# An antibody Fv against a Bacillus YdbC family protein

We started from an antibody Fv modelled against a YdbC family protein from Bacillus, lying across a helical stretch of the target and reaching onto the neighboring strands. Every structure and binding effect you will meet here was computed, not measured.

The target: MEKTNAETVPFAEGNVLKLIRCKSAEQKLQAFSEAQAKWAPLQNVSGFIRQWGGWMETEDGPEAVVLALWKSKHDYLNFMAEHHDEIYERTHQKGTFESINITLFEDPAEISETLQNNTPAPVPEWTVMGSGRLRDPHSLS

The starting Fv: VH: EVQLVQSGAEVKKPGSSVKVSCKASGYKFTFSFMHWVRQAPGQGLEWIGEILADDGETKYNQKFKDRATLTVDKSTSTAYMELSSLRSEDTAVYYCARGGEYLSSRALDVWGQGTLVTVSS VL: DIQMTQSPSSVSASVGDRVTITCKASQSISSNLAWYQQKPGKSPKLLIYKSSDLQSGVPSRFSDSGSGTDFTLTISSLQPEDFATYFCQQARSLPLTFGGGTKVEIK

Modelled complex:
């Protein structure tokens, strides 16, 4: 079976990519998917570009793959400090997965490679697009 | 393995300064906040401040803002805390601690071993 | 500043006992609370953050509950290695503030 190239997602220098991989027990897959669909509050977070994902098959069953693109490292870290936990709690995502692995990329070559190598079967309800409310990059430095 | 390794114990006179180092390894240093927390003998924990390793942006507990200085050296993955105008009540174990990179930058998921600073007159 | 009031200050319990430690915030911190374990002569260790079903390596006998201002750490069956001092910490706003600690003594 021939592998196809990953869909290219546009990004710029300075962007940060977050890759999230979660393994859920078979009986929890629907609960995970329902919780992952509740991240709409991200759309108004400063510096958030997009979040998307879906399922990839693995030797141990399906794995959720979620990708999130941020305009800068500072925007991502501010989100984690100020907004993440409140949003996460509202999703009821706690307890819907057995393991989680998170990797962050800032090098453009690594971002490109990661996007090419992580092409899950999409779950459209997991997609959140940023509203375009961006902090001035000069005010962050 | 994520590790924070701090400099050794210090004995200081009142009015002097101390600079404690914290060398990080096993993770992407610039993707996290470094926090500093102290614990006086037999006492609880007191937060001094935080620094974003990426750009050196700092926030301080107001109690320490005139005396504490947090810095980083990205090339060595090392954070520093300097405390000036030392008094005997500054005698404490000083910890560096990483803000968690996955769930909250303000939950402290890895701690250094601590540095005892003794201020005696 | 958000003050964290922790009780009791100490507790003596036997191996196998259920131990409950409470922490109260002076204003709502939603669910932004962390619990730490500190053994004598050692640095604190993060046990639980409210969303920390992701914290691998923490024994399942540790659990937390609460939101808003009132929080509880529970050790469901005390083990000899659980002899330590426990601290809560609010992560809602700066400055970060800690409870006064609870010393758990095993008899």
């Amino acid at each position: 079976m021939e592998k196809t190239n990953a869909e290219t997602v546009p990004f710029a220098e300075g962007n940060v990519l977050k890759l999230i991989r979660c393994k859920s027990a078979e009986q929890k897959l629907q609960a995970f998917s329902e919780a992952q669909a509740k991240w709409a509050p991200l759309q108004n977070v400063s510096g958030f570009i997009r979040q998307w994902g879906g399922w990839m098959e693995t030797e141990d069953g399906p794995e959720a793959v979620v990708l999130a693109l941020w305009k800068s490292k500072h925007d991502y870290l501010n989100f984690m400090a100020e907004h993440h936990d409140e949003i996460y709690e509202r999703t009821h995502q706690k307890g819907t997965f057995e393991s989680i692995n998170i990797t962050l990329f800032e090098d453009p070559a690594e971002i490109s490679e990661t996007l090419q190598n992580n092409t899950p079967a999409p779950v459209p309800e997991w997609t959140v697009m940023g509203s375009g409310r961006l902090r001035d990059p000069h005010s962050l430095s | 393995e994520v590790q924070l390794v701090q400099s050794g114990a210090e004995v200081k006179k009142p009015g002097s300064s101390v600079k404690v180092s914290c060398k990080a390894s096993g993770y992407k240093f610039t993707f996290s906040f470094m926090h500093w927390v102290r614990q006086a003998p037999g006492q609880g924990l007191e937060w001094i401040g935080e620094i974003l390793a990426d750009d050196g942006e700092t926030k301080y507990n107001q109690k320490f803002k005139d005396r504490a200085t947090l810095t980083v050296d990205k090339s060595t993955s090392t954070a520093y805390m300097e405390l000036s105008s030392l008094r005997s009540e500054d005698t404490a174990v000083y910890y560096c601690a990483r803000g968690g990179e996955y769930l909250s930058s303000r939950a402290l998921d890895v701690w250094g071993q601590g540095t005892l600073v003794t201020v005696s007159s | 500043d958000i003050q964290m009031t922790q009780s009791p200050s100490s507790v003596s319990a036997s191996v196998g006992d259920r131990v409950t430690i409470t922490c109260k915030a002076s204003q709502s911190i939603s669910s932004n609370l962390a619990w730490y374990q500190q053994k004598p002569g050692k640095s604190p260790k993060l046990l639980i953050y409210k969303s920390s079903d992701l914290q691998s390596g923490v024994p399942s006998r540790f659990s937390d509950s609460g939101s808003g201002t009132d929080f509880t750490l529970t050790i469901s069956s005390l083990q000899p290695e659980d002899f330590a001092t426990y601290f809560c910490q609010q992560a809602r706003s700066l400055p970060l503030t800690f409870g006064g600690g609870t010393k758990v003594e095993i008899k």

Numbering runs sequentially along each chain. I will mark binder residues VH or VL, so unmarked residues belong to the target.

At the start, VH T30, VH F31 and VH D54 gathered around K73, while VH Y102 lay against strand residue I102. VH R106, VL Y49 and VL K50 met the acidic helical residues E82, D85 and E89, respectively. Each candidate was built on, and compared with, the best design so far, which I will call the reference.

## Around K73 and the acidic helix

The first candidate carried VH D54F, in CDR-H2, where the aspartate had rested against K73 and formed a salt bridge with it. For this binder, predicted association was strongly disfavored relative to the reference. No reliable pose emerged, but phenylalanine cannot pair with a lysine's charge, which probably explains the loss.

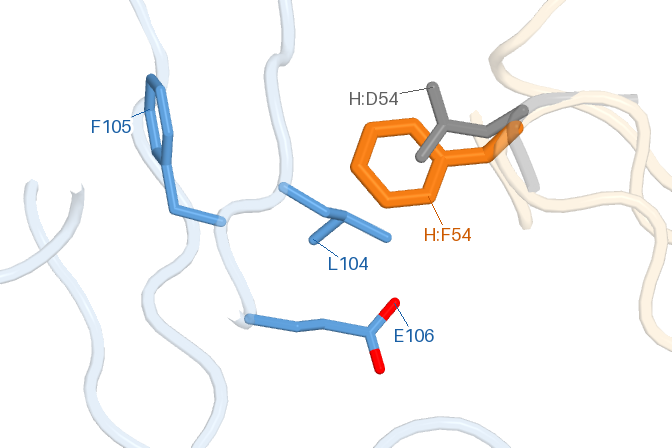
VH D54F near target L104, F105 and E106, with the old binder laid onto the new pose, the old side chain gray, the new one orange and target residues blue. Only one of the repeated predictions is pictured each time, with dashes for its possible hydrogen bonds; the discussion ignores those that don't recur across predictions.

Next came VH L52Y with VL Y49N. The leucine had sat against L77, and the framework tyrosine had both touched and hydrogen-bonded to D85. This variant was one to drop, predicted to bind far worse. Its placement was uncertain; crowding at L77, lost support for D85, or both could have been responsible.

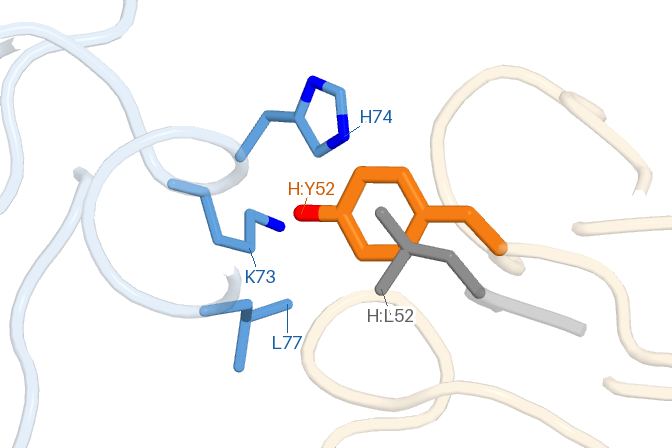
VH L52Y with target K73, H74 and L77.

VL S31Y replaced a CDR-L1 serine that had hydrogen-bonded to E89. Honestly, this mutant looked like a step backward in the prediction. There was no trustworthy pose to inspect, though a tyrosine may hold its hydroxyl too far out to make the same bond.

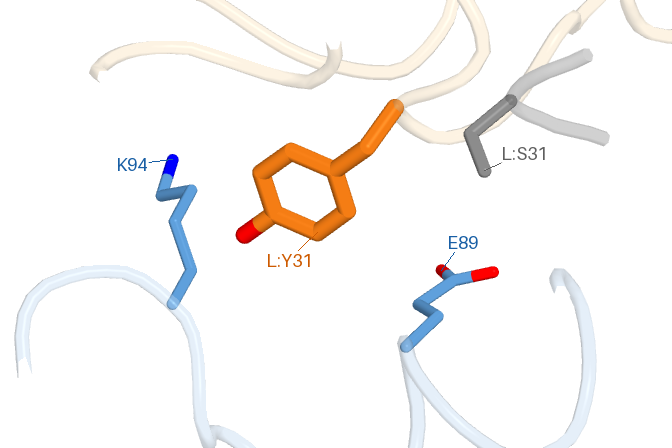
VL S31Y with target E89 and K94.

Then VH D54K was paired with VL S51A, changing the salt-bridge partner of K73 and a serine lying against Y88. Computed association was heavily disfavored, and the binder found no dependable position. Setting lysine opposite lysine plausibly turned attraction into repulsion, although the VL substitution may have contributed.

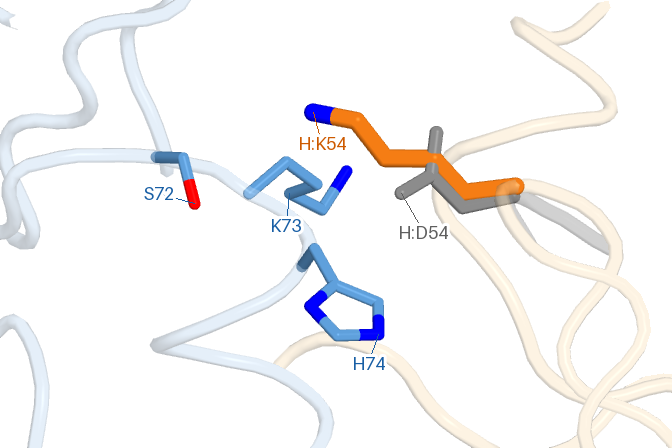
VH D54K with target S72, K73 and H74, the old binder overlaid on the new pose.

VH L103D arrived with VL S31N. The CDR-H3 leucine had only grazed M80, H84 and D85, while the serine had bonded to E89. This was another to discard, with much weaker binding expected. The geometry was unresolved, so I can only suggest that an added carboxylate near D85 was unwelcome, or that the E89 bond suffered.

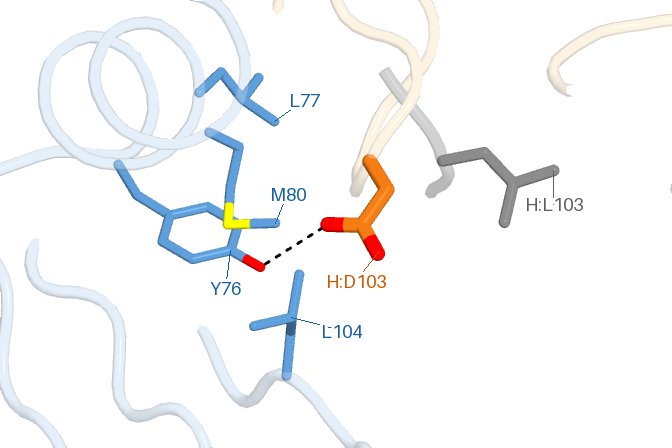
VH L103D with target Y76, L77, M80 and L104, the old binder overlaid on the new pose.

## L77 and the VH loops

Still on the starting design, VH L52V shortened the leucine that lay against L77. Frankly, the modelled mutant looked like a large improvement, and it became the reference. The valine hardly reached L77, yet VH T30 now packed against K73 and VH F31 against Y76. My reading is that a smaller side chain let the neighboring CDR-H1 settle closer.

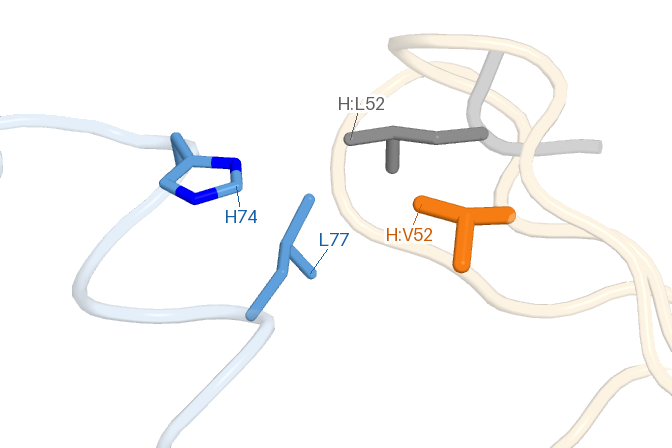
VH L52V with target H74 and L77.

The next candidate combined VH K28F and VH R106V. In the new reference, the lysine had bonded to the L104 backbone and paired with E110, while the arginine had bonded to the A81 backbone. Predicted association fell far below the reference, with no credible pose. Neither hydrophobic side chain could supply those polar interactions, a likely cost that we cannot divide between them.

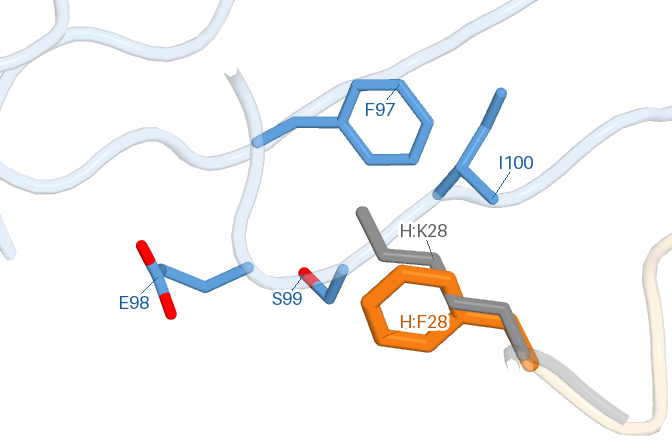
VH K28F with target F97, E98, S99 and I100, the old binder overlaid on the new pose.

## The helical face from A81 to E89

VH S105A and VL N32F changed two residues in only faint contact, the serine with M80 and A81, the asparagine with D85. This variant was a keeper, predicted to bind better, and both substitutions entered the reference. The alanine nestled against A81, the phenylalanine spread over D85, E86 and E89, and VL R92 gained a salt bridge to E86. Notice that even acidic residues offer a ring some hydrocarbon to rest on. Closer packing probably helped, though neither substitution was tested alone.

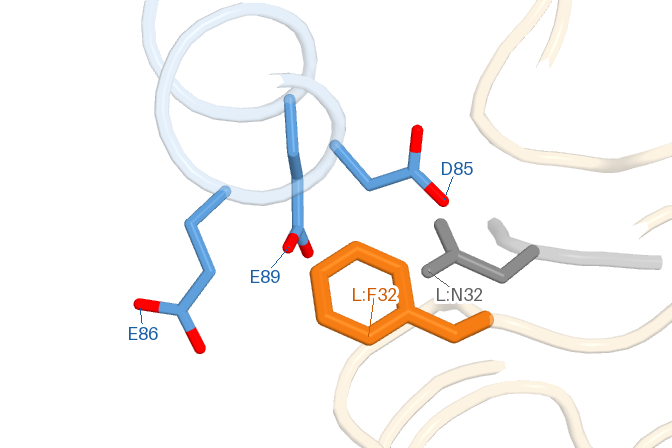
VL N32F with target D85, E86 and E89.

VH K59G came with VL S52I. The lysine had formed a salt bridge with E82, and the serine had made no lasting contact. In the calculation, this mutant looked like a wash, so the reference stayed. The isoleucine reached D85 and Y88, but the glycine held no contact and VH A105 lost its packing against A81. Gains and losses may have cancelled.

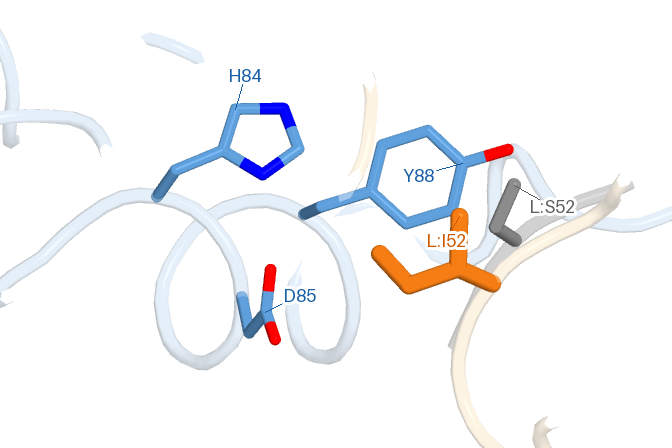
VL S52I with target H84, D85 and Y88.

Now consider VH D54Y with VL F32Y, altering the aspartate paired with K73 and the ring covering D85, E86 and E89. For this binder, modelled association was strongly disfavored. VH Y54 lay against K73 and L77, without the salt bridge. VL Y32 kept its packing only against D85 and bonded to the E86 backbone, while the bridge from VL R92 to E86 disappeared. Lost charge pairing seems the likely cause, consistent with the earlier replacements of VH D54.

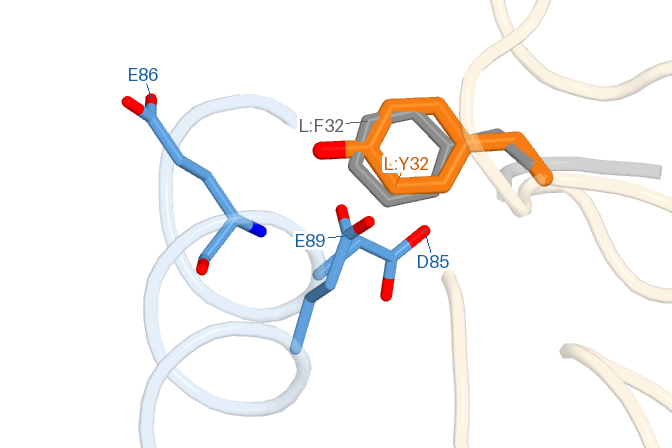
VL F32Y with target D85, E86 and E89.

## Where the helices meet the strands

VH V52T and VL S51F replaced the valine that skimmed L77 and a serine that by now had no stable contact. The predicted verdict was no gain, no loss, and neither was kept. Threonine, similar in shape to valine, skimmed L77 too. The phenylalanine met Y88, F97, I100 and I102, while VL L54 picked up E98 and VL Q55 picked up I100. The contacts do not explain why so much added packing brought no benefit.

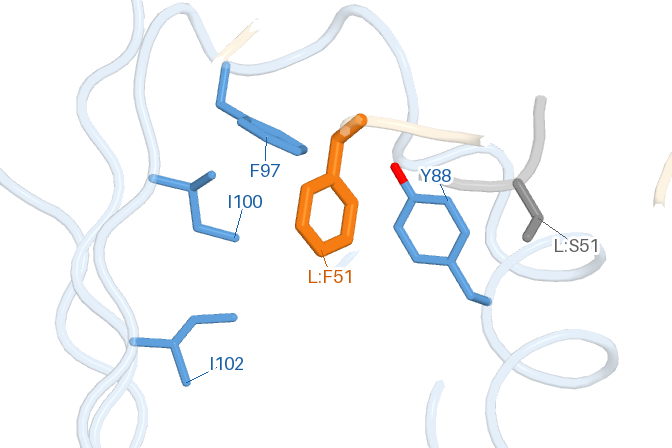
VL S51F with target Y88, F97, I100 and I102.

VH F31W was then combined with VL S51I. The phenylalanine had lain among V16, K73, Y76, L104 and E106, and the serine was still unengaged. Honestly, this one looked like an improvement in predicted binding, and it became the reference. Tryptophan kept those neighbors and added F105, while isoleucine leaned on D85 and E89. Elsewhere, VH F33 reached M80, VH L103 reached H84, and VH D55 hydrogen-bonded to H74. The larger side chains may have seated the whole Fv more snugly, but the credit belongs to the pair.

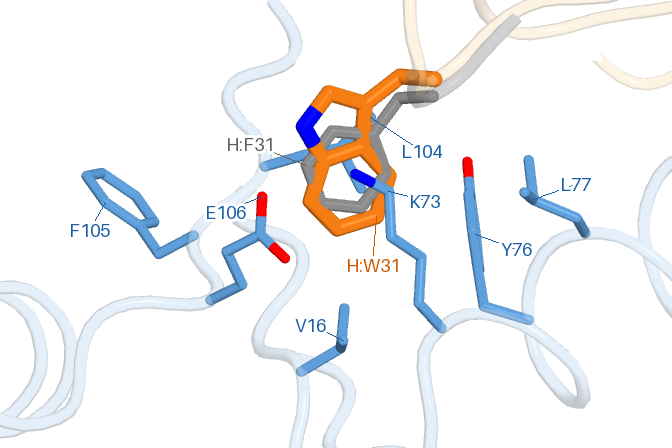
VH F31W with target V16, K73, Y76, L77, L104, F105 and E106.

## Around M80, H84 and D85

VH L103A trimmed the leucine that now rested on H84 and Y88. Computed association was on par with the reference, which was retained. Alanine made no persistent contact, VH F33 lost M80, and VL S30 lost a hydrogen bond to E89. Apparently these contacts added little on balance, which suggests that the earlier VH L103D candidate suffered from its charge or its companion substitution.

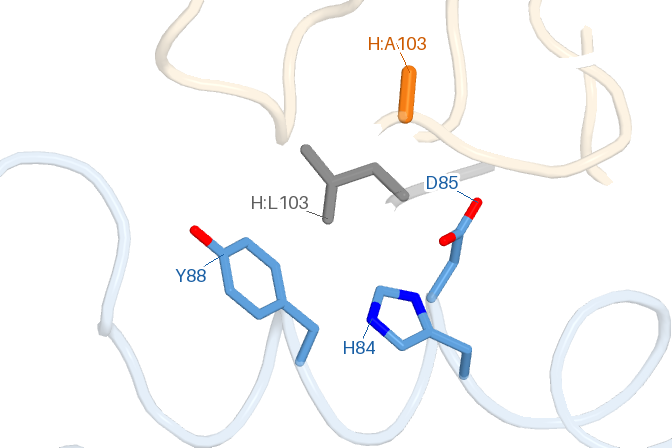
VH L103A with target H84, D85 and Y88.

VH F33L came with VH S104D. The ring had covered L77, M80 and A81, and the serine had bonded to D85 through both backbone and side chain. This variant was a drop, expected to bind worse. Leucine only brushed A81, the aspartate sat close to the like charge of D85, and VH W31 lost F105, although VL L54 gained I100. Thinner packing and repulsion are both plausible causes.

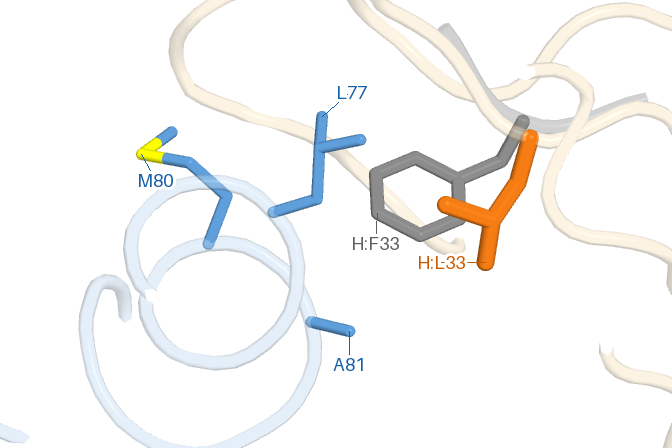
VH F33L with target L77, M80 and A81.

## The interface as a whole

The best design carried VH F31W, VH L52V, VH S105A, VL N32F and VL S51I. It was predicted to bind far better than the start, with a confidently modelled interface.

Its sequence: VH: EVQLVQSGAEVKKPGSSVKVSCKASGYKFTWSFMHWVRQAPGQGLEWIGEIVADDGETKYNQKFKDRATLTVDKSTSTAYMELSSLRSEDTAVYYCARGGEYLSARALDVWGQGTLVTVSS VL: DIQMTQSPSSVSASVGDRVTITCKASQSISSFLAWYQQKPGKSPKLLIYKISDLQSGVPSRFSDSGSGTDFTLTISSLQPEDFATYFCQQARSLPLTFGGGTKVEIK

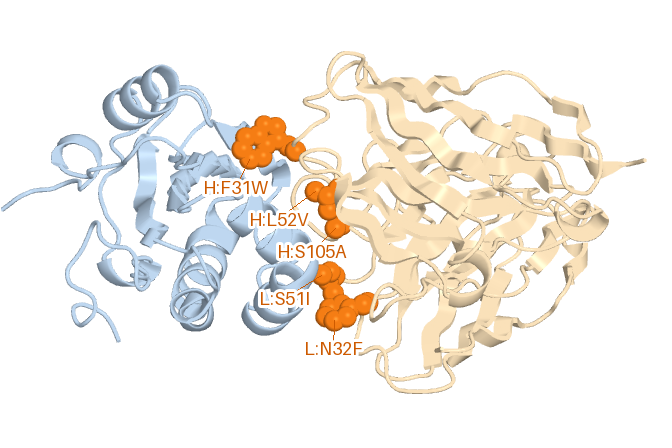
The whole final complex, with the target pale blue, the binder pale orange and side chains that differ from the start as orange spheres.

So what did this target want? Around K73, the predictions favored aspartate at VH 54 and a compact, branched side chain at VH 52, and single substitutions supported both. Paired substitutions pointed to a large aromatic at VH 31 spanning helix and strands, alanine at VH 105 against A81, and phenylalanine at VL 32 and isoleucine at VL 51 along the acidic helix. The favored design also kept a ring at VH 33 over L77, M80 and A81, with hydrogen bonds from VH S104 and VL Y49 to D85 and from VL S31 to E89.

The predictions argued against giving up the K73 salt bridge or putting a bulky ring at VL 31. More tentatively, they disfavored tyrosine at VH 52, acidic side chains near D85, and making both VH 28 and VH 106 hydrophobic. Extra contact alone did not guarantee better predicted binding; the designs that advanced improved their packing while keeping the polar partners of K73, D85 and E89.